# Substitution by substitution: a minibinder against NosL

A lone tryptophan sits in a helix near the C-terminus of NosL, the nitrous oxide reductase accessory protein from Acidobacteriota. It belongs to a site that mixes hydrophobic side chains, charged residues and loops, and that site was the target for an 82-residue minibinder.

Target sequence: MRRLALVLKRRIALSALAVFFAGACSSVTPLPIHAGDLCFRCRRPIVDTRLAAQTIGGGLASNFRTPGCLAKYLADHPAEVNIVFVTDYASGKMLLAQSAVFVPTLDRDNGERDYIAFRDRAAANTEAMARQTSPVLWIDVLGQAKSDQRGN

Starting binder: MKISEGMKLEIEQKEDYLSVFVENASGKEFLFRIYEKNGYYGVSQIFKDADDPDVEEEILLNVFDTFDEAIDFIIRFAEKSQ

Predicted starting complex, target first:
Amino acid sequence: MRRLALVLKRRIALSALAVFFAGACSSVTPLPIHAGDLCFRCRRPIVDTRLAAQTIGGGLASNFRTPGCLAKYLADHPAEVNIVFVTDYASGKMLLAQSAVFVPTLDRDNGERDYIAFRDRAAANTEAMARQTSPVLWIDVLGQAKSDQRGN
Amino acid sequence: MKISEGMKLEIEQKEDYLSVFVENASGKEFLFRIYEKNGYYGVSQIFKDADDPDVEEEILLNVFDTFDEAIDFIIRFAEKSQ
């Protein structure tokens, strides 16, 4: 086995075998979320589906009322492996959480930190300006949920 | 760091992340990225299209407080995936 550290793109080009680990990835698509579906974390009904989020893992989909509620769930379950979808607030269409831009807000039900997801950066910037805040990425949302779990 | 017997792990520093290649004991191969941002470590899995190597999908799996936790997660992930 080679021990020389080489640049990744050369290893990818030389290692046709690296492609094999990608071949097990099937396209995962989100399942519809309907008004009245229960949030997996807080058990409250999902009223505004444009705010909703979803995990898919272990052959199951779990629905969440908001991106913040889902992020808090993941902070509490660090060993779980989930693909995460959020809803673009402007269109109501779901997308991968890492492809979205998030505008900080407060949860209308409990006053906790939460977010509105957008596919389009321009739409997110407009909303963030209206709320006197700045857009963040999914990794920042997860990091903040982890910090909030510790009482920071 | 507790690497399982028969597991191979390679780490390569890139400009903005660590690239982590793993081969588990069954010979199944995985590609991850570890991002350090604002005191947290984010872990993504990378999937490459079998027909077009320029096409890849990145799935952010979770964030961790420490590098050791991020690596331990990757090792456990690869172990559990037969």

All structures and binding outcomes here were computed, and none was measured.

In the starting model, the binder's fifth strand ran across the site, with its Leu60 against target Trp138, Ile139 and Leu142. Binder Lys37 and Asp65 formed salt bridges with target Asp140 and Arg150, while binder Phe73 and Phe77 covered target Val81. Each variant was built on, and compared with, the best design so far, called the reference.

## Lys14Asn

With Lys14Asn in place, the complex was predicted to be about as stable as before. Neither lysine nor asparagine made lasting contact with the target from this binder loop, so the lost charge probably mattered little. The binder shifted, and the starting design remained the reference.

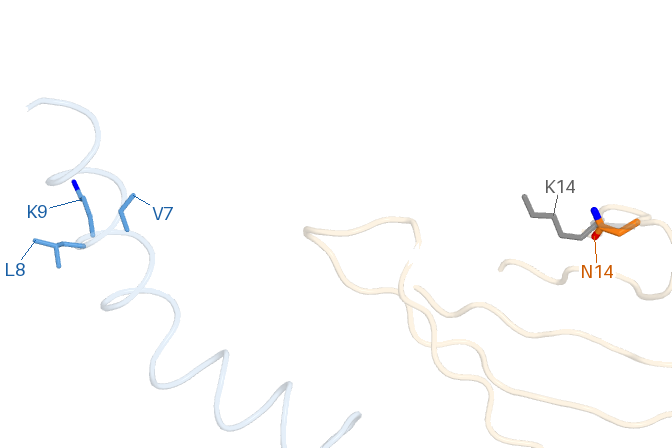
Lys14Asn, with the old side chain in gray, the new one in orange, and target Val7, Leu8 and Lys9 in blue. Each close-up shows one of several predicted models, with close polar atoms joined by dashes; the text goes by what most predictions agree on, which may be fewer bonds.

## Glu29Asn + Leu31Glu

With Glu29Asn + Leu31Glu, the modelled binder gripped the target about the same. Both positions lie on the binder's third strand, where Glu29 had only grazed target Phe21 and Leu31 had no regular partner. The binder moved, neither new side chain engaged the target, and the pair was dropped.

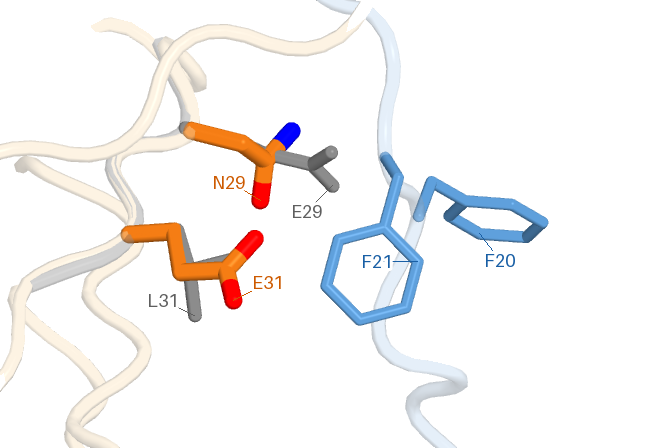
Glu29Asn + Leu31Glu with target Phe20 and Phe21, the old binder overlaid on the new pose.

## Lys48Trp

The bottom line on Lys48Trp was poorer predicted binding. Lys48, on the binder's fourth strand, had only brushed target Phe21 and Ala22. With a bulky indole there, the binder could not be placed reliably. Such faint original contacts do not explain the loss.

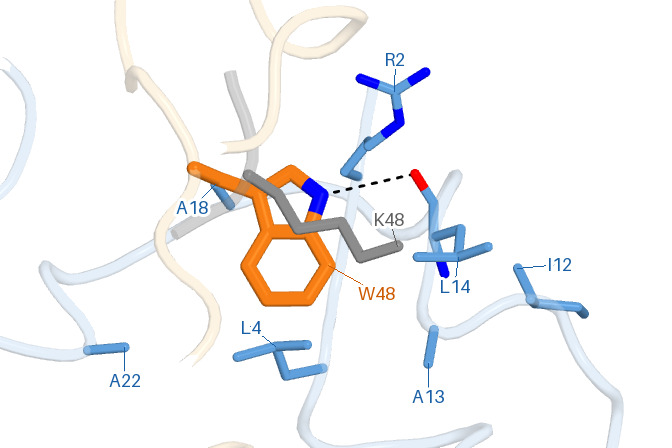
Lys48Trp with target residues including Ile12, Leu14, Ala18 and Ala22.

## Phe73His

Grafting Phe73His onto the reference left its predicted grip essentially unchanged. Phe73, on the binder's helix, had rested on target Val81. In the repositioned complex, histidine skimmed target Pro78, Ala79, Glu80 and Val81. Its flat ring may have been an adequate stand-in, but it was not adopted.

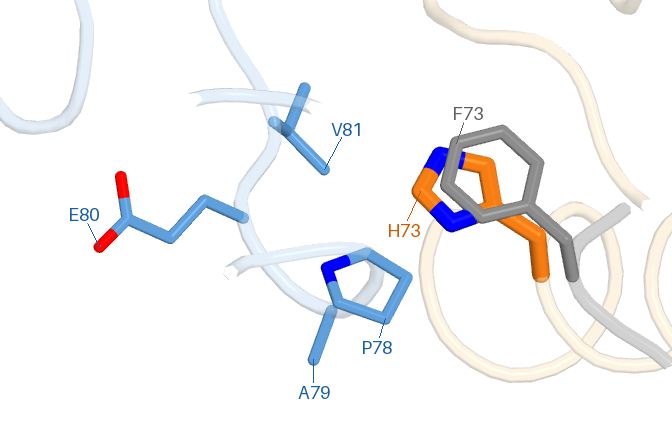
Phe73His with target Pro78, Ala79, Glu80 and Val81.

## Leu60Val + Phe64Ile

Once the binder acquired Leu60Val + Phe64Ile, the complex was predicted to be less stable. On the binder's fifth strand, Leu60 had nestled against target Trp138, Ile139 and Leu142, and Phe64 against target Pro78. No trustworthy arrangement emerged for the variant. The smaller, beta-branched replacements may have lacked reach, though either could be responsible.

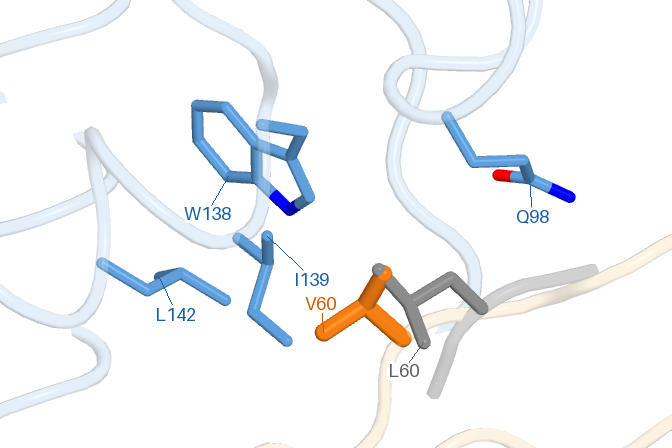
Leu60Val with target Gln98, Trp138, Ile139 and Leu142.

## Glu12Tyr + Asp65Tyr

With Glu12Tyr + Asp65Tyr, the binder was expected to grip the target worse. Glu12, on the binder's first strand, had no stable contact, whereas its loop residue Asp65 had leaned on target Lys146 and paired with Arg150. The variant's placement was uncertain. Removing that salt bridge is the likelier cause, although Glu12Tyr was not tested separately.

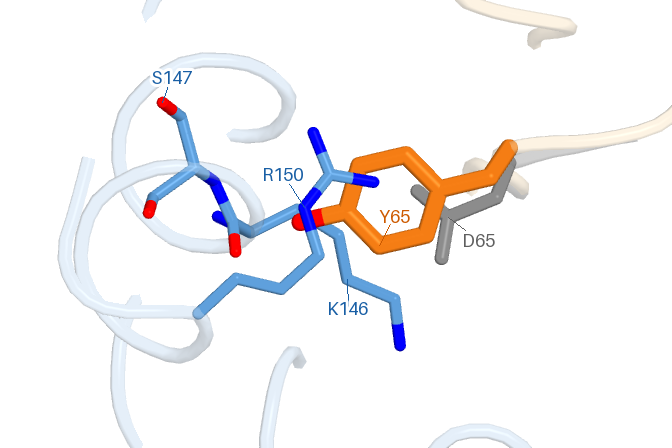
Asp65Tyr with target Lys146, Ser147 and Arg150, the variant overlaid on the earlier pose.

## Tyr40Leu + Asp65Asn

For Tyr40Leu + Asp65Asn, the computed verdict was poorer binding. Tyr40, on the binder's fourth strand, had lain against target Gly143 and Lys146 and hydrogen-bonded to the Gly143 backbone. Leucine removed the ring, and asparagine removed the charge facing target Arg150. Either loss might explain why no convincing complex appeared.

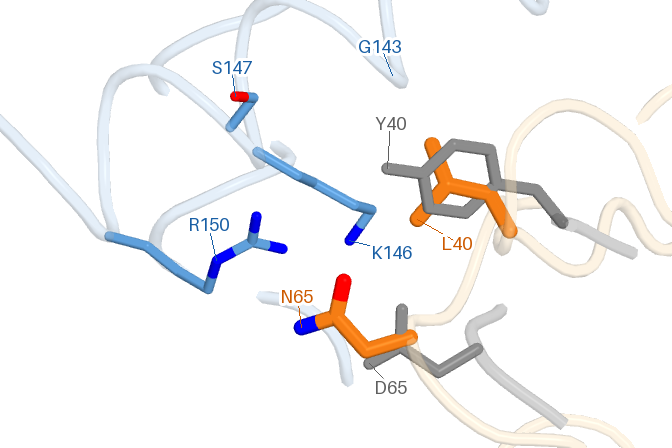
Tyr40Leu + Asp65Asn with target Gly143, Lys146, Ser147 and Arg150.

## Leu31Tyr + Phe64Leu

Adding Leu31Tyr + Phe64Leu to the reference loosened its predicted grip. Binder Leu31 had made no consistent contact, while Phe64 had covered target Pro78, and the new contacts could not be established. Aromatic rings stack well on proline, so leucine may have been a poor substitute, though the added tyrosine could also have contributed.

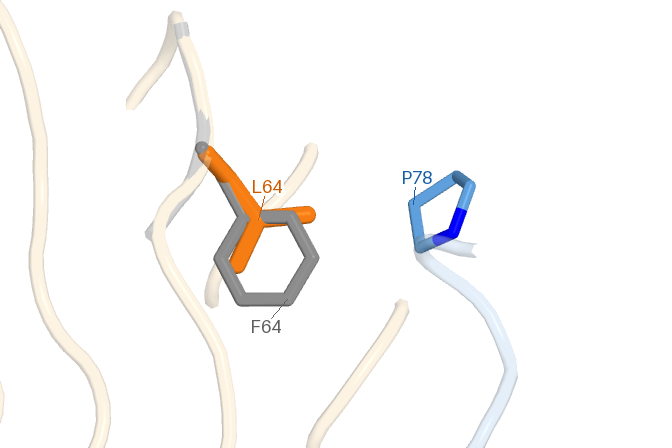
Phe64Leu with target Pro78, the variant overlaid on the earlier pose.

## Leu60Met + Lys80Met

With Leu60Met + Lys80Met in place, the modelled complex became more stable, and this variant became the reference. Binder Met60 stayed against target Trp138 and Ile139 but no longer reached Leu142. Position 80, on the binder's helix, had no persistent contact before or after.

As the binder resettled, its Asn62 gained a hydrogen bond to the backbone of target Leu74. Its Tyr40 met target Arg150 and gave up the hydrogen bond to Gly143. Flexible methionine at position 60 may have allowed this fit, but neither substitution was tested alone.

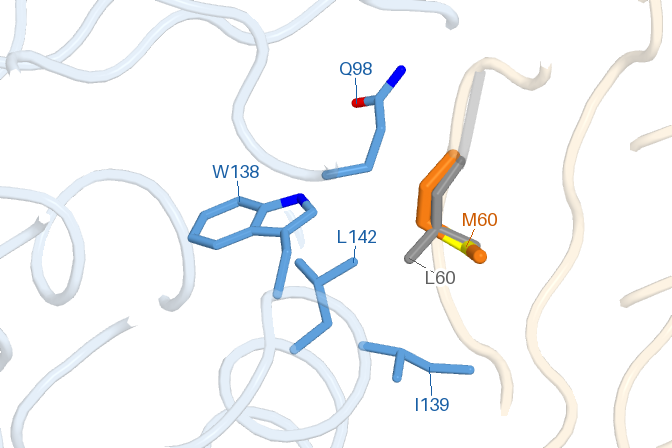
Leu60Met with target Gln98, Trp138, Ile139 and Leu142, the old binder overlaid on the new pose.

## Ile59Phe + Phe64Leu

With Ile59Phe + Phe64Leu, the binder was predicted to grip far worse. On its fifth strand, Ile59 had touched target Leu96 and Phe64 had touched target Pro78. The variant found no dependable position. Phenylalanine may have crowded position 59, and Phe64Leu had already featured in a loss, but their effects cannot be separated.

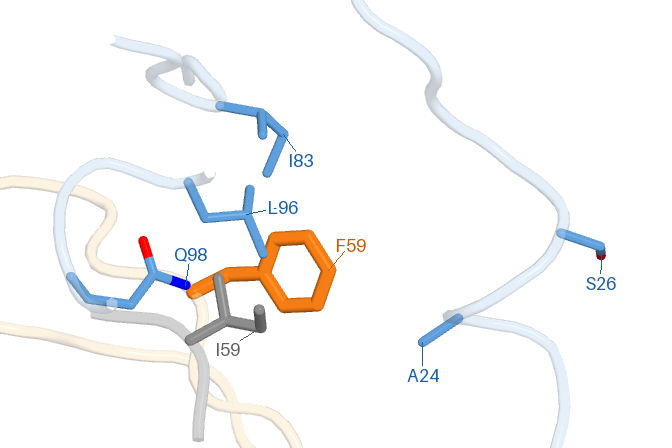
Ile59Phe with target Ala24, Ser26, Ile83, Leu96 and Gln98.

## Glu57Gln + Asp65Gln

The bottom line on Glu57Gln + Asp65Gln was far poorer predicted binding. Glu57, on the binder's fifth strand, had hydrogen-bonded to target Ser26, and binder Asp65 had held the salt bridge to Arg150. With both acids turned into neutral amides, the binding geometry was unresolved. Amides can still form hydrogen bonds, which suggests that charge mattered.

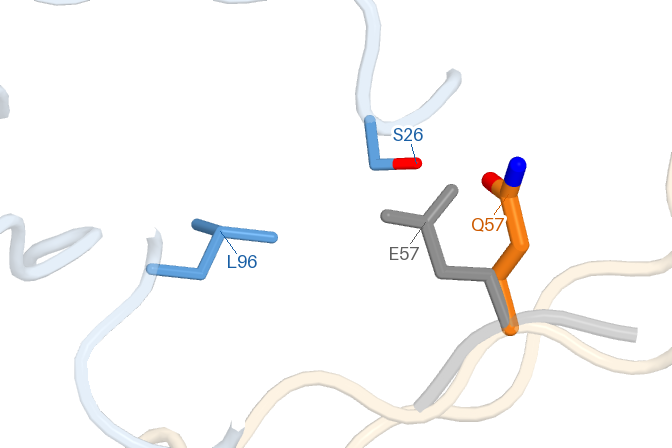
Glu57Gln with target Ser26 and Leu96, the variant overlaid on the earlier pose.

## Phe73Gln

Grafting Phe73Gln onto the reference weakened its computed grip. The binder moved, and its glutamine only grazed target Pro78 and Ala79, giving up phenylalanine's contact with Val81. Since histidine had been tolerated in the starting design, a ring that reaches Val81 may be what this position needs.

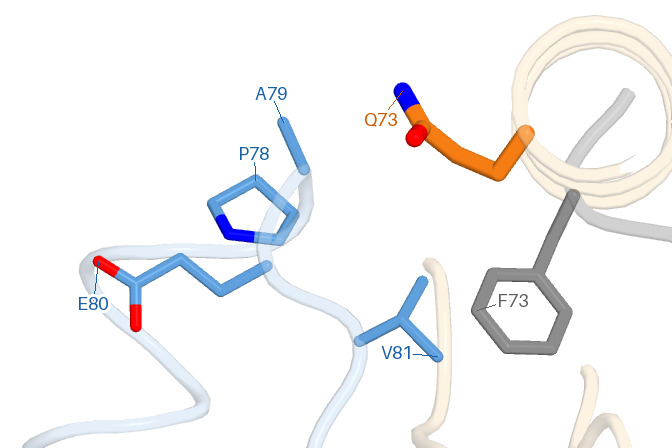
Phe73Gln with target Pro78, Ala79, Glu80 and Val81.

## Met7Val + Lys37Asp

Once the binder acquired Met7Val + Lys37Asp, the complex was expected to be far less stable. Met7, in a binder loop, had no regular target partner, but Lys37 on the third strand had paired with target Asp140. The variant could not be positioned with confidence. Replacing attraction with repulsion is a plausible cause, though Met7Val cannot be excluded.

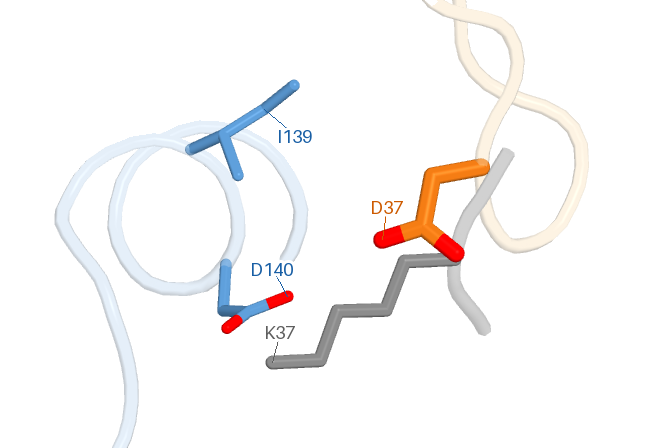
Lys37Asp with target Ile139 and Asp140.

## Tyr40Phe + Arg76Lys

With Tyr40Phe + Arg76Lys, the modelled binder gripped the target better, and both substitutions were carried forward. Binder Tyr40 had been hydrogen-bonding to target Ser147 and Arg150. Phenylalanine lost those bonds but kept its ring against target Gly143, Lys146 and Ser147. On the binder's helix, Lys76 lost arginine's contact with target Ala79, and the shifted binder brought Met60 against target Gln98.

Glycine leaves room on a helix for a flat ring, and the hydroxyl may not have repaid the cost of shedding water. The gain, however, belongs to the pair.

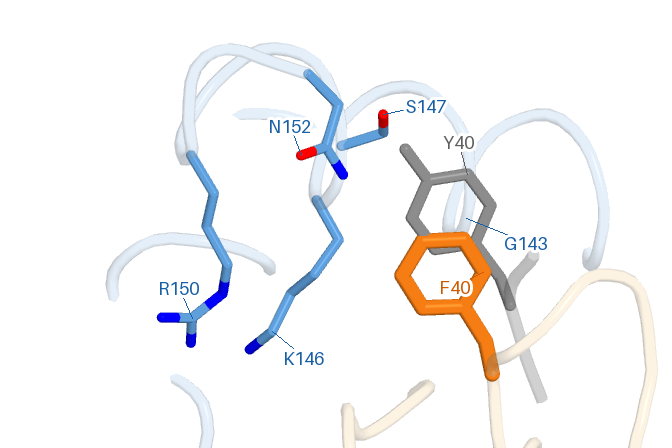
Tyr40Phe with target Gly143, Lys146, Ser147, Arg150 and Asn152.

## Leu61Tyr

For Leu61Tyr, the computed verdict was greatly improved binding, and the variant became the reference. Leu61, on the binder's fifth strand, had hardly reached target Leu74 and Asn82. Tyrosine settled against target Val81 and Asn82. As the binder adjusted, its Met60 reached target Leu142, while its Asp65 lost close packing with Arg150 but kept the salt bridge.

This substitution came alone, so it earned the credit. A long aromatic side chain with a polar tip probably suited a loop that offers both valine and asparagine.

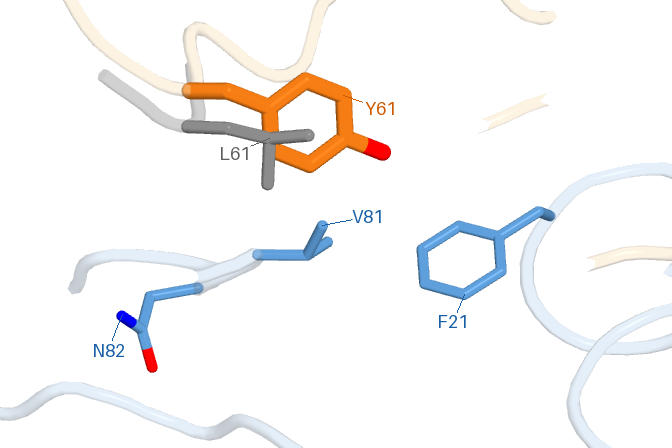
Leu61Tyr with target Phe21, Val81 and Asn82.

## Asp72Glu

Adding Asp72Glu to the reference left its predicted grip about the same. Neither acid engaged the target from this spot on the binder's helix. A shift brought binder Glu29 against target Phe20 without evident benefit, and the substitution was not kept.

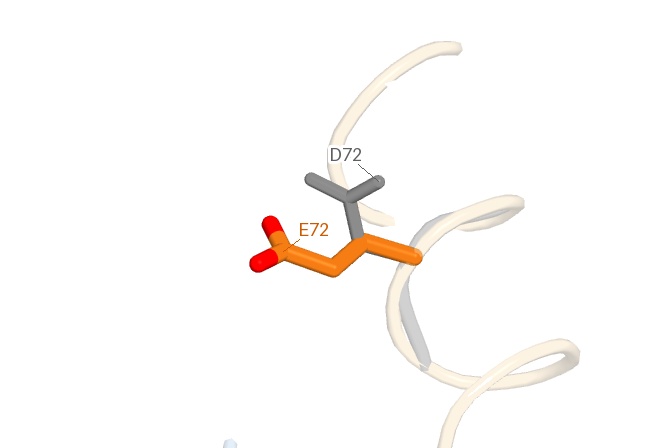
Asp72Glu, with the old binder overlaid on the new pose and no target residue near enough to draw.

## Phe40Tyr + Gln45Tyr

With Phe40Tyr + Gln45Tyr in place, the complex was predicted to be far less stable. Binder Tyr40 kept the ring's contacts and regained hydrogen bonds to target Arg150 and the Ser147 backbone. Position 45, also on the fourth strand, had no lasting contact either way. The binder moved, and its Phe47 met target Ala24.

These added contacts do not explain the loss. It fits a preference for phenylalanine at position 40, but Gln45Tyr could equally be responsible.

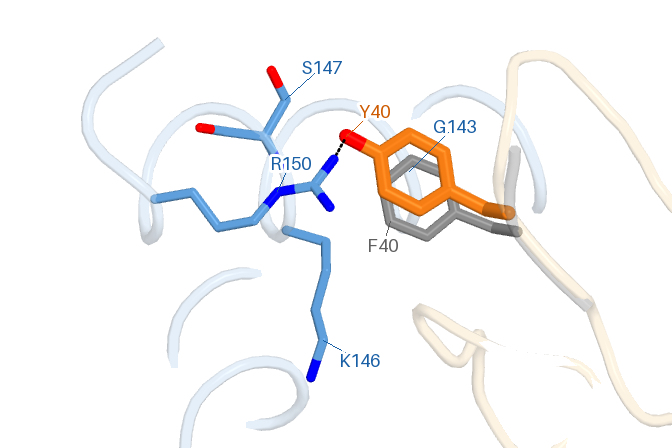
Phe40Tyr with target Gly143, Lys146, Ser147 and Arg150.

## Met60Tyr

With Met60Tyr, the modelled binder gripped far worse. Tyrosine retained methionine's contacts with target Gln98 and Ile139 but lost Trp138 and Leu142. The displaced binder also lost packing of its Lys37, Ile59 and Tyr61 against target Ile139, Ile83 and Asn82, respectively, although its Glu29 reached target Phe20. The rigid ring was probably too bulky for this patch.

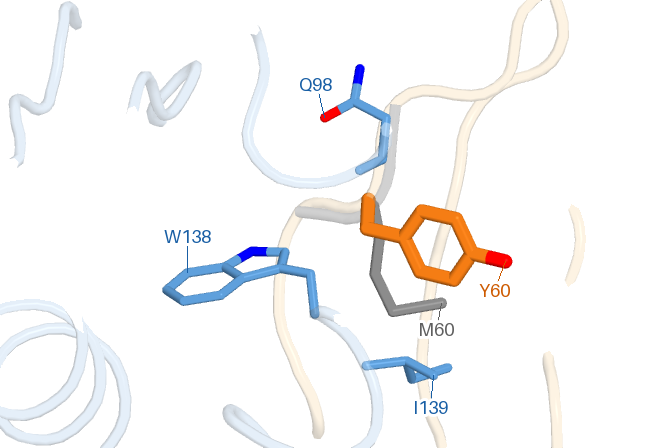
Met60Tyr with target Gln98, Trp138 and Ile139, the old binder overlaid on the new pose.

## Asp51Glu + Val55Ile

The bottom line on Asp51Glu + Val55Ile was essentially unaffected predicted binding. These conservative substitutions lay in a binder loop, and neither position held on to the target before or after. The binder's placement changed, but the reference stood.

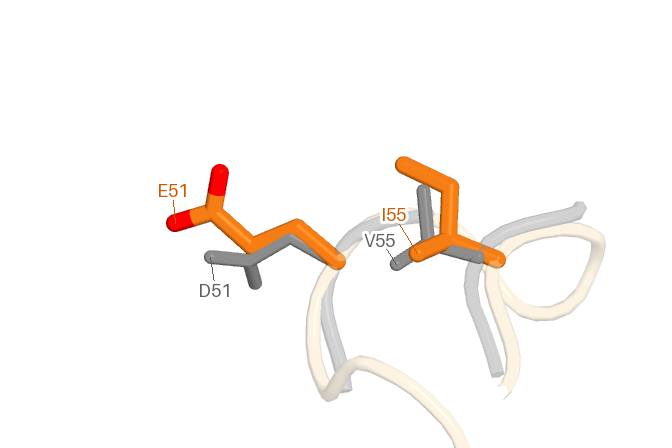
Asp51Glu + Val55Ile, with the old binder overlaid on the new pose and no target residue near enough to draw.

## The resulting design

The best design was the Leu61Tyr variant, which carried Tyr40Phe + Leu60Met + Leu61Tyr + Arg76Lys + Lys80Met in all. It was predicted to bind far better than the start, with a confidently modelled interface.

Final binder: MKISEGMKLEIEQKEDYLSVFVENASGKEFLFRIYEKNGFYGVSQIFKDADDPDVEEEIMYNVFDTFDEAIDFIIKFAEMSQ

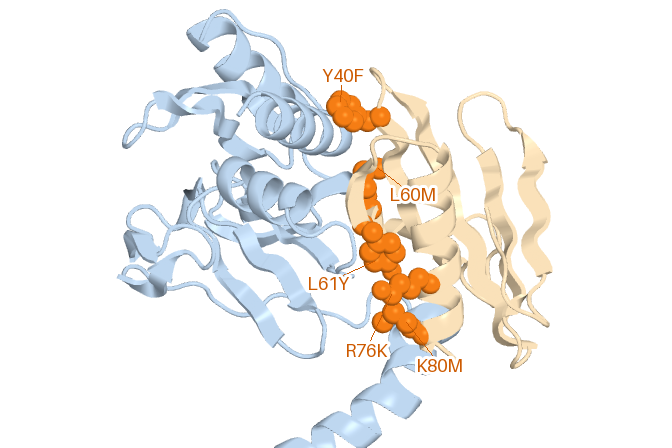
The whole final complex, with the target in pale blue, the binder in pale orange and side chains that differ from the start as orange spheres.

## What NosL wants from a binder

The predictions favored an interface built on the binder's fifth strand. The clearest gain came from tyrosine at position 61, against target Val81 and Asn82. Binder position 60 suited a flexible hydrophobic side chain, methionine in the best design, against target Trp138, Ile139 and Leu142. Binder Ile59 covered target Ile83 and Leu96, while binder Glu57, Glu58 and Asn62 supplied hydrogen bonds.

Around that strand, the models favored rings and complementary charges. Binder Phe40 lay over target Gly143, Phe64 over Pro78, and Phe73 over Val81, with histidine tolerated at 73. Binder Lys37 and Asp65 paired with target Asp140 and Arg150.

The predictions argued directly against tyrosine at binder position 60, glutamine at 73 and tryptophan at 48. Paired substitutions also cautioned, less conclusively, against valine at 60, phenylalanine at 59, removing the ring at 40 or 64, reversing the charge at 37, and neutralizing 57 or 65.